# Side-chain requirements of a nanobody interface with molybdopterin synthase

The target was the molybdopterin synthase catalytic subunit from Thermoplasmatales: MINTYVEITEKDINPLDLINRVRRPDAGAIVTFEGTVRNDSDGVRVTALYYEAYKEMAEMQIADLIDEAKKKYNILDAAVCHRIGLVGLTEDSVVISVSSAHRSSAFEACRYIIDTIKERVPIWKRDILENGNGSWH

The starting binder was a nanobody (VHH): QVQLQESGGGLVQPGGSLRLSCAASGFTFSSYDMYWVRQAPEKGLEWVSTIRSDGSKTYYKDSVKGRFTVSRDNAKNTLYLQMNSLKPEDAAQYYCATPLKDNTDYDYRGQGTQVTVSS

Co-folded model of the target and the binder:
């Protein structure tokens, strides 16, 4: 049974694909998080974000993180897709879907996964400002 | 101020060994995962290995698995990379790095140390 999906991609993310990857007869809950690009960074207008990652490292660390979440929160499946390259306003930079028998495990695991990605996984982003300039964050 | 200083590079024959060190200061070393990356001429940065903040888990790029061993000494604020069975394709500038989240969503790297493998 395939119960872990991780992708680092330049392509647009389809959240429904991730939702369907974690859908199971024994799951009573699916929780999905979408990280989207908004038009503001610390008071400055942003038109896009640019992401870079060490792809192989990010994939391995996220896969291991999903395994940790499965053990810690007793979830059924999880799927993570993170973009690299240029991500425009309102587009998804990351989508996470988690399935579990009951809703509390799915919420806790989804939160743990996104927080831990931001803490540990080396994915850079750079704001693309309204005037076309940007700085790495 | 965050500082990372790599050392231990050099010239080695294929099949030989080197041990790289990375001295860290300016942050709480024991709280952060650490990793090694490398760059060969005219190529981009390539991830090599990662070690968890407490040393409990290590990760390796497939092409170095079984040949390289990453370790850390949190009492000495030092990261290590033991490189055995070196191949010509391992020749590169090696950097230690950390994804410090306090300041940004990007990593900090040192100046690097050169590894050269020649027959």
């Amino acid at each position: 049974m395939i119960n872990t999906y991780v992708e680092i991609t330049e392509k647009d993310i389809n959240p429904l694909d991730l939702i369907n990857r974690v859908r199971r007869p024994d799951a009573g809950a699916i929780v999905t998080f979408e990280g989207t690009v908004r038009n503001d960074s610390d008071g400055v207008r942003v038109t896009a974000l640019y992401y870079e990652a060490y792809k192989e490292m990010a994939e391995m660390q996220i896969a291991d993180l999903i395994d940790e979440a499965k053990k810690k929160y007793n979830i059924l499946d999880a799927a993570v897709c993170h973009r690299i390259g240029l991500v425009g306003l309102t587009e998804d930079s990351v989508v996470i879907s988690v399935s579990s028998a009951h809703r509390s495990s799915a919420f806790e695991a989804c939160r743990y996964i996104i927080d831990t990605i931001k803490e540990r996984v080396p994915i850079w982003k750079r704001d693309i400002l309204e005037n076309g300039n940007g700085s790495w964050h | 101020q965050v500082q990372l200083q790599e050392s231990g590079g050099g010239l080695v024959q294929p099949g030989g060994s080197l041990r790289l060190s990375c001295a860290a200061s300016g942050f709480t070393f024991s709280s952060y995962d650490m990793y090694w990356v490398r760059q060969a001429p005219e190529k981009g940065l390539e991830w090599v290995s990662t070690i968890r903040s407490d040393g409990s888990k290590t990760y390796y790029k497939d092409s170095v698995k079984g040949r390289f061993t990453v370790s850390r000494d949190n009492a000495k604020n030092t990261l290590y990379l033991q490189m055995n069975s070196l191949k010509p394709e391992d020749a590169a500038q090696y950097y230690c790095a950390t994804p410090l989240k306090d300041n940004t969503d990007y990593d900090y790297r040192g100046q690097g140390t050169q590894v050269t493998v020649s027959s």

The target site comprised a helical face from E56 to E68, the adjacent loop residue Y54, the segment from E119 to K125, and the terminal W136 and H137. Numbering is sequential along each chain and follows no antibody scheme. All structures and outcomes were computed, and none was checked by experiment. Each design was compared with its parent, the best design up to that point.

## The contacts around target Y54 and D64

Design 1 combined Y35L in CDR1 with Y59H in CDR2 and ranked far worse. In the parent, binder Y35 lay against target Y54, M57 and P122, while binder Y59 hydrogen-bonded to target D64. The variant could not be placed reliably, and this design alone could not apportion the loss.

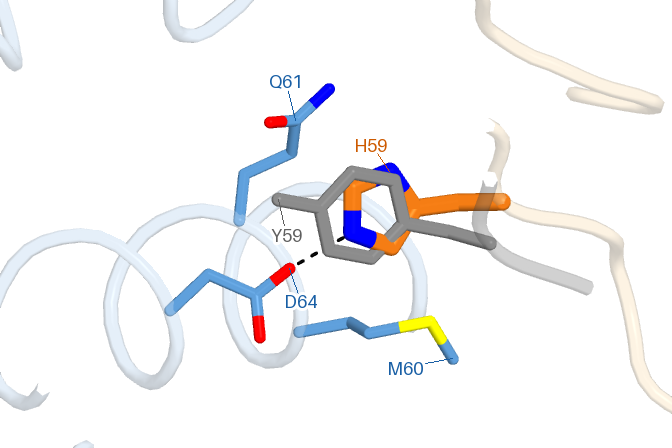
Y59H near target M60, Q61 and D64, with the old side chain in gray, the new in orange and target residues in blue. Only one of the repeated predictions is pictured each time, with dashes for its possible hydrogen bonds; a bond that most other predictions lack is treated as absent in the text.

Design 2, carrying Y59K and the CDR3 replacement P99E, was a poorer predicted binder. Lysine might in principle have paired with target D64, but no dependable pose emerged. Both the tyrosine ring and the proline that had rested on target P122 were gone.

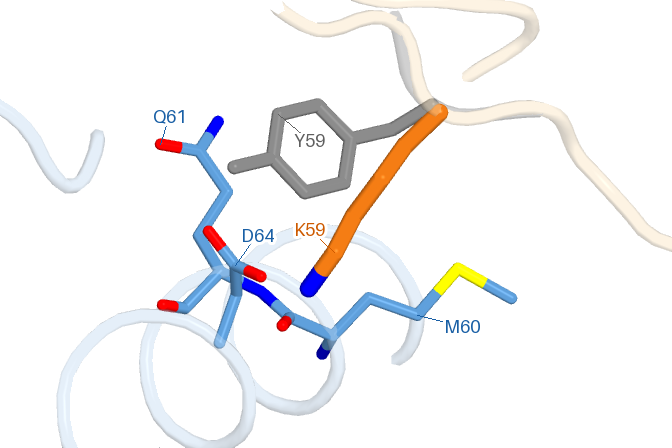
Y59K laid onto the parent's pose, near target M60, Q61 and D64.

With Y59H alone, design 3 ranked worse, and its placement was uncertain. The shorter histidine probably could not reproduce the tyrosine's packing and hydrogen bond at target D64. The milder loss than in design 1 suggested that Y35L had done additional harm there.

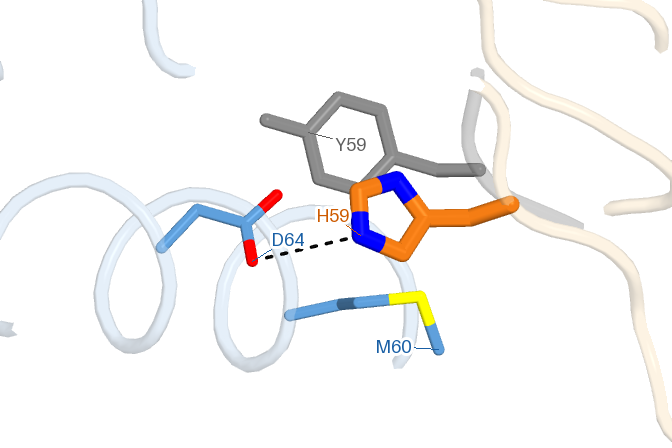
Y59H beside target M60 and D64.

## The CDR3 edge and neighbouring CDR1 and CDR2 positions

D105N and Y106E were predicted to be tolerated in design 4, which ranked level with the parent. Binder N105 settled against target H137, whereas E106 gave up the tyrosine's packing on target W124 and only grazed W136. Binder K101 also lost its hydrogen bond to the target K118 backbone. These contacts were apparently minor or offset one another.

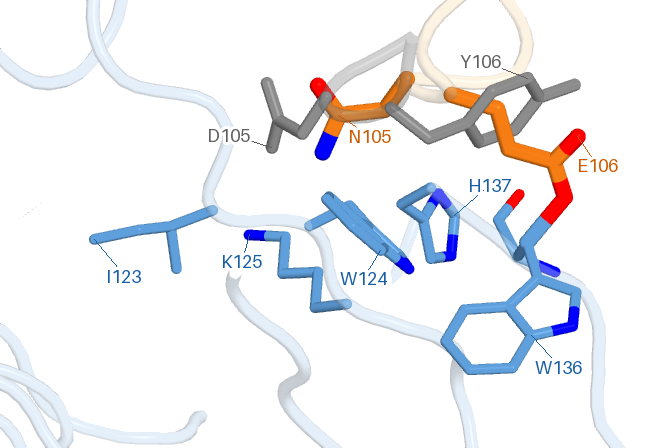
D105N and Y106E with target I123, W124, K125, W136 and H137.

The modelled interface deteriorated with R52S and D107L in design 5. Serine forfeited the arginine's salt bridges to target D64 and E68, and leucine stayed against target W124 but could not hydrogen-bond to Y54. The pose shifted, with binder K57 gaining a salt bridge to target E68 and binder K101 losing its backbone partner. Either replacement could have been responsible.

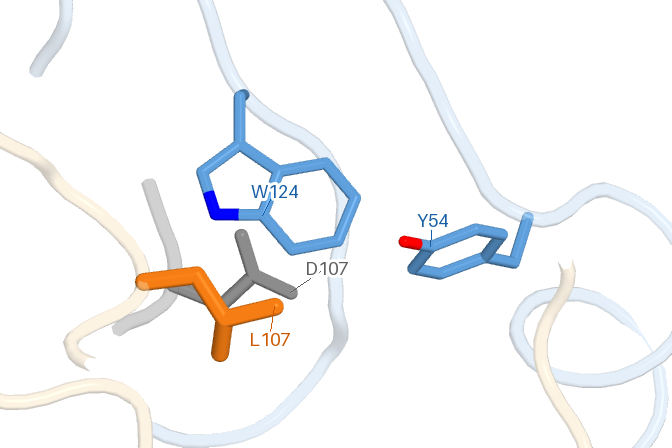
D107L beside target Y54 and W124.

T104I left the ranking of design 6 essentially unchanged. The threonine had only brushed target H137, and isoleucine found no steady partner. Binder Y106 lost its packing on target W124, again at no evident cost.

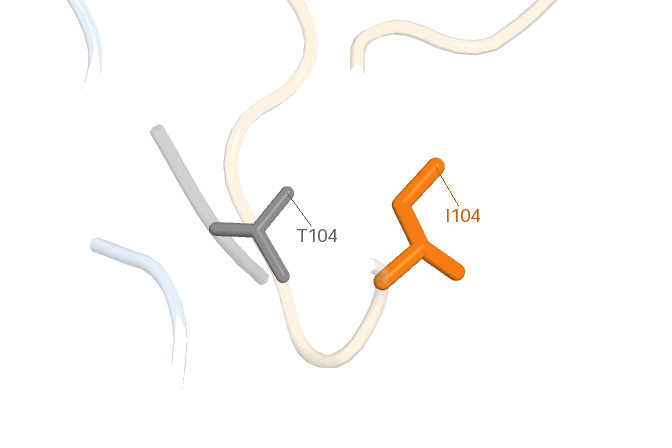
T104I, with the parent laid onto the new pose and no target residue close enough to draw.

In design 7, the CDR2 replacement T50N was predicted to be damaging. The threonine had made only marginal contact with target M57 and Q61, and the variant had no reliable pose, so the contacts did not explain the loss.

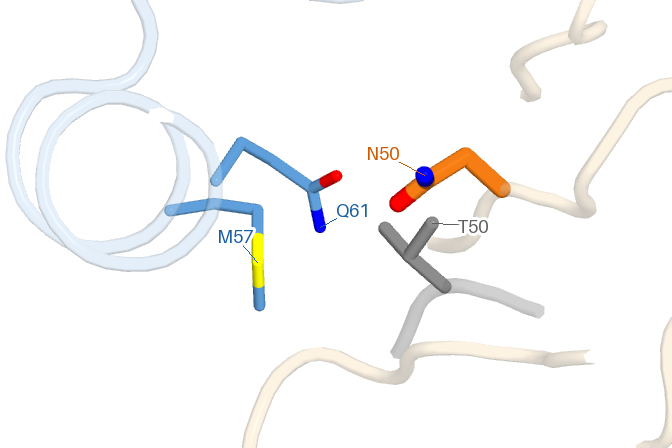
T50N near target M57 and Q61.

Design 8 brought together K57S, P99E, D105Y and Y106L and was predicted to bind far worse. It removed the lysine paired with target D64 and altered the residues lying on target P122 and W124. With no convincing placement, the cause remained unresolved, although both designs containing P99E had now fared poorly.

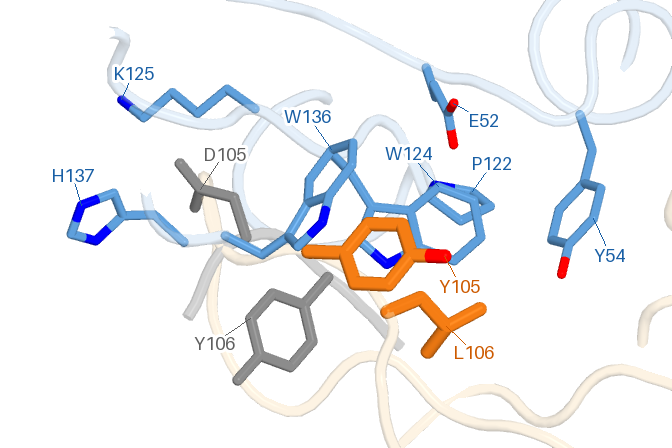
D105Y and Y106L laid onto the parent's pose, near target residues including Y54, P122, W124 and H137.

Y35V, R52K, D105Y and Y106V made design 9 a much poorer predicted binder, with no settled orientation. As in design 1, an aliphatic residue replaced the ring spanning target Y54, M57 and P122. That was a plausible cause, but the other replacements could have contributed.

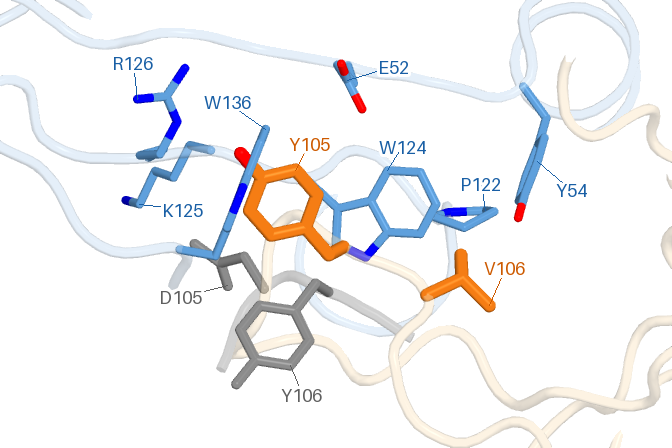
D105Y and Y106V laid onto the parent's pose, near target residues including Y54, W124 and W136.

Design 10 paired T50Y with D107I and ranked worse. Its pose was uncertain, but tyrosine may have crowded the space beside target M57 and Q61, and isoleucine could not supply the aspartate's hydrogen bond to target Y54.

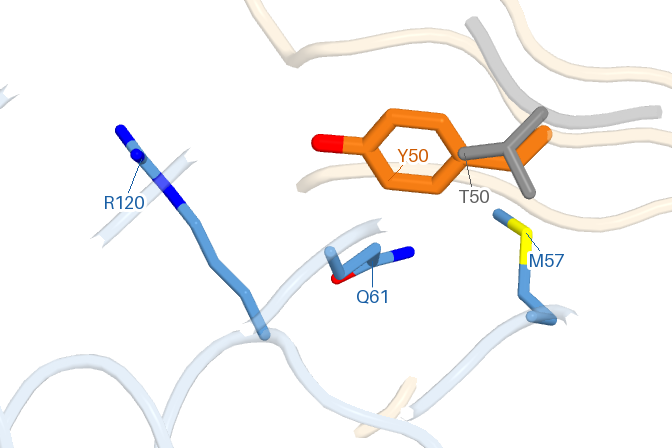
T50Y near target M57, Q61 and R120.

T104S, in design 11, ranked about the same as the parent. Like isoleucine, serine made no lasting target contact, suggesting that position 104 contributed little. The hydrogen bond from binder K101 to target K118 again disappeared without a clear penalty.

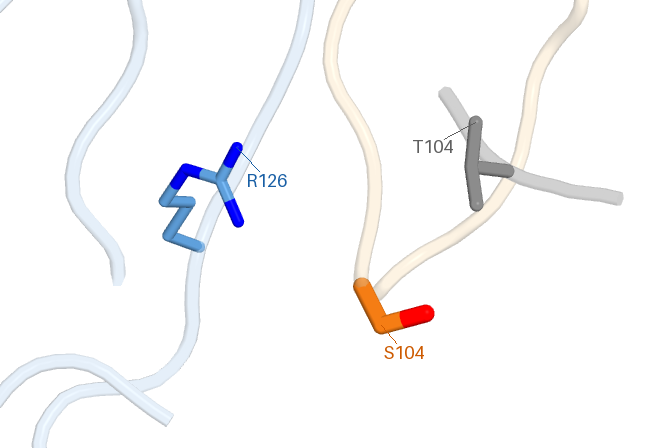
T104S near target R126, with the parent laid onto the new pose.

With D33Y, Y35I, K101Y and D105Q, the modelled interface of design 12 deteriorated sharply, and no trustworthy pose remained. Binder D33 and D105 had scarcely reached the target, whereas K101 had lain along target K118 and E119. Removal of binder Y35 once more accompanied a large loss, without being isolated.

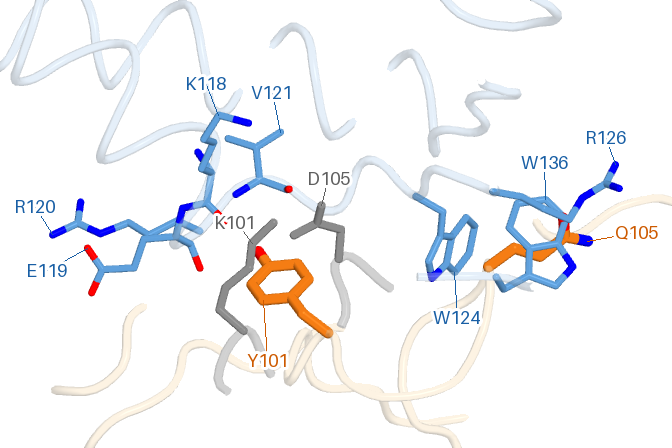
K101Y and D105Q laid onto the parent's pose, near target residues including K118, E119, R120 and W124.

## The target segment from R120 to W124

Design 13, carrying only P99F, was predicted to bind better. Proline had packed against target P122 alone, whereas phenylalanine covered V121, P122 and W124. This broader nonpolar contact apparently outweighed the loss of the binder's K101 hydrogen bond and Y106 packing. The design succeeded the starting nanobody as parent.

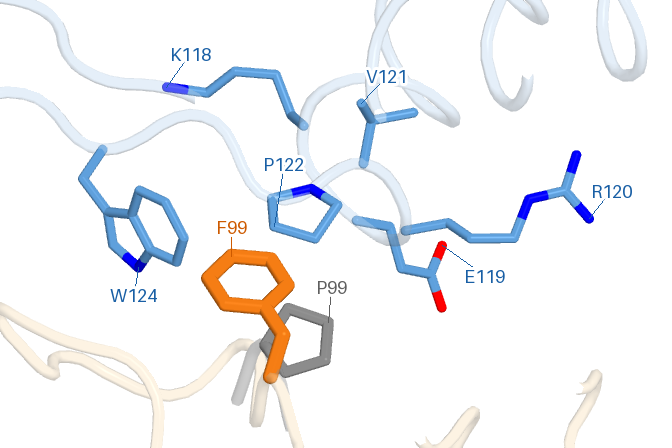
P99F beside target residues including V121, P122 and W124.

In design 14, S53Y, F99K, Y106R and D107E improved the modelled interface, and all were carried forward. Binder K99 kept contact with target W124 and hydrogen-bonded to the backbone of V121 and I123, a role suited to a hydrocarbon chain ending in an amine. Binder E107 retained the hydrogen bond to target Y54 and now packed against that ring as well as W124.

Binder Y53 and R106 only skimmed target R120 and W124, respectively. Elsewhere, binder D33 gained a hydrogen bond to target Q61 and a salt bridge to R120, and binder T50 closed onto target M57. No single replacement could be credited.

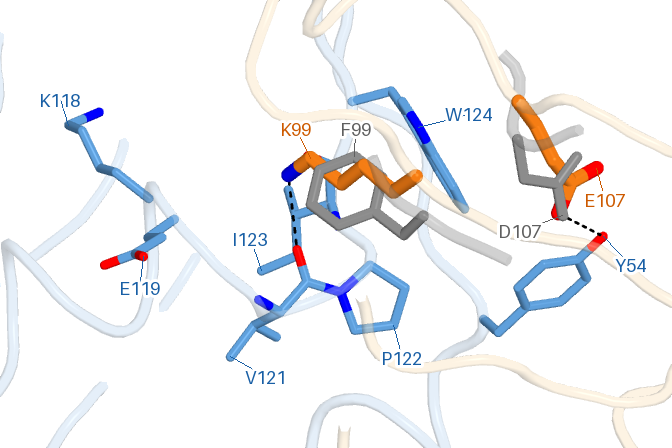
F99K and D107E with target residues including Y54, V121, I123 and W124.

R52F was predicted to be tolerated in design 15, with no clear change in rank, and was not retained. Phenylalanine lost the salt bridges to target D64 and E68 but lay against R120, where arginine had brought like charges together. New packing and reduced repulsion may have balanced those losses and that of the hydrogen bond from binder D33 to target Q61.

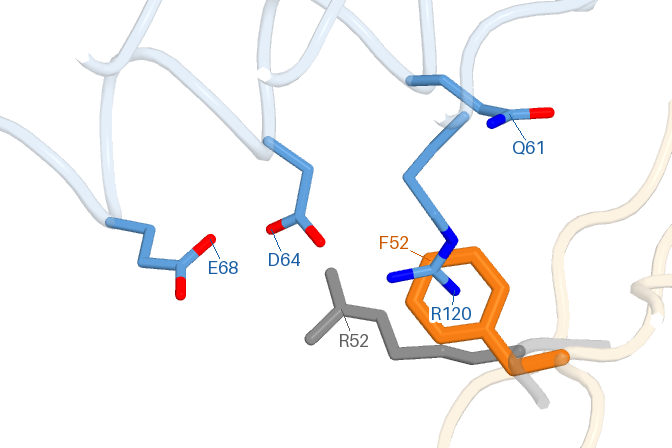
R52F among target Q61, D64, E68 and R120.

K99A with K101L was predicted to be advantageous, making design 16 the parent. Alanine surrendered the backbone hydrogen bonds but sat against target P122 and W124. Leucine packed against target R120 and P122, whereas binder K101 had by then barely reached target E119. The contacts recently gained by binder D33 and T50 were lost. Nonpolar coverage around target P122 plausibly more than compensated, though the two replacements were not separated.

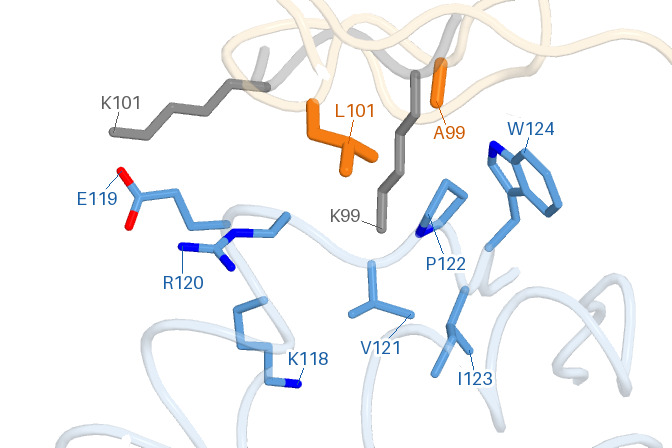
K99A and K101L along the target segment from K118 to W124.

## The binder residues flanking target Y54

Design 17, with E107L, was predicted to bind far worse. Leucine still touched target Y54 and W124 but lacked the hydrogen bond to Y54. Binder Y35 and V37 also lost their packing on that tyrosine, and binder A99 left target P122. New contacts from binder Y35 to target P122 and from binder R106 to target E52, the latter a salt bridge, did not compensate. The carboxylate therefore seemed to organize the packing around target Y54, consistent with designs 5 and 10.

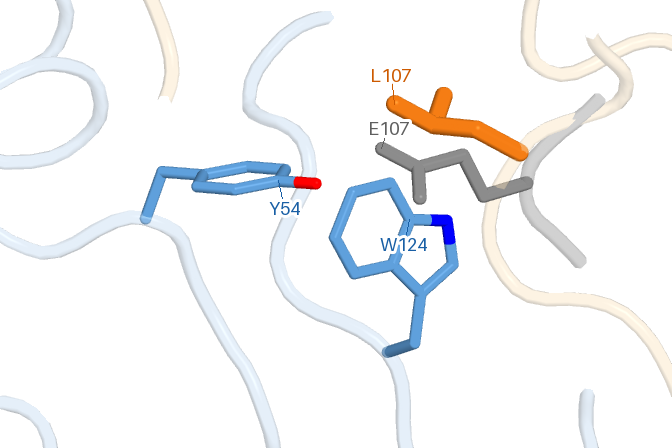
E107L beside target Y54 and W124.

Y35N made design 18 a poorer predicted binder. The tyrosine had rested on target Y54 and M57, whereas the small, polar asparagine barely reached M57. Binder R52 also lost its salt bridge to target D64. Together with the leucine, valine and isoleucine variants, this suggested that position 35 needed the reach of a large ring.

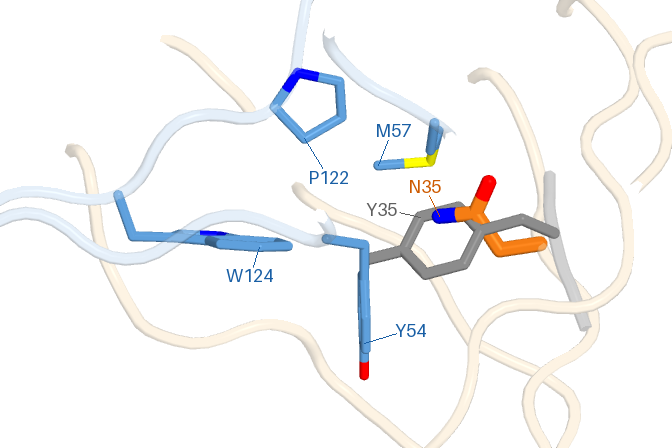
Y35N near target Y54, M57, P122 and W124.

## The interface as a whole

Design 16 was the best overall and ranked far better than the start, with a confidently predicted interface. It differed from the starting nanobody by S53Y, P99A, K101L, Y106R and D107E.

Its sequence was: QVQLQESGGGLVQPGGSLRLSCAASGFTFSSYDMYWVRQAPEKGLEWVSTIRYDGSKTYYKDSVKGRFTVSRDNAKNTLYLQMNSLKPEDAAQYYCATALLDNTDREYRGQGTQVTVSS

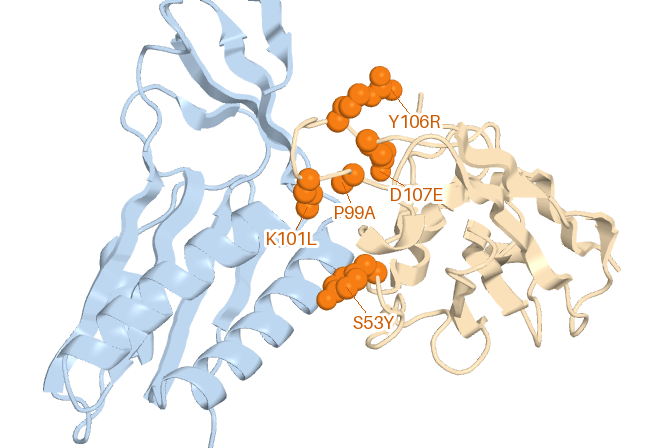
The final complex, with the target in pale blue, the binder in pale orange and side chains differing from the start as orange spheres.

The predictions favored a binder that surrounded target Y54 with a tyrosine at position 35 and a hydrogen-bonding carboxylate at 107. Binder V37 and W47 completed this packing, and binder K61 paired with target E56, although these framework residues were never varied. On the helix, binder Y59 was preferred opposite target D64, with K57 alongside it, while position 52 accepted arginine or phenylalanine.

Around target P122 and W124, the predictions favored broader packing from CDR3, supplied by phenylalanine at 99 or, in the best design, by alanine at 99 with leucine at 101. Binder positions 104 to 106 appeared more permissive. The predictions argued against aliphatic residues at 107, smaller side chains at 35 or 59 and asparagine at 50, and, less certainly because they appeared only in combinations, against tyrosine at 50 and glutamate at 99.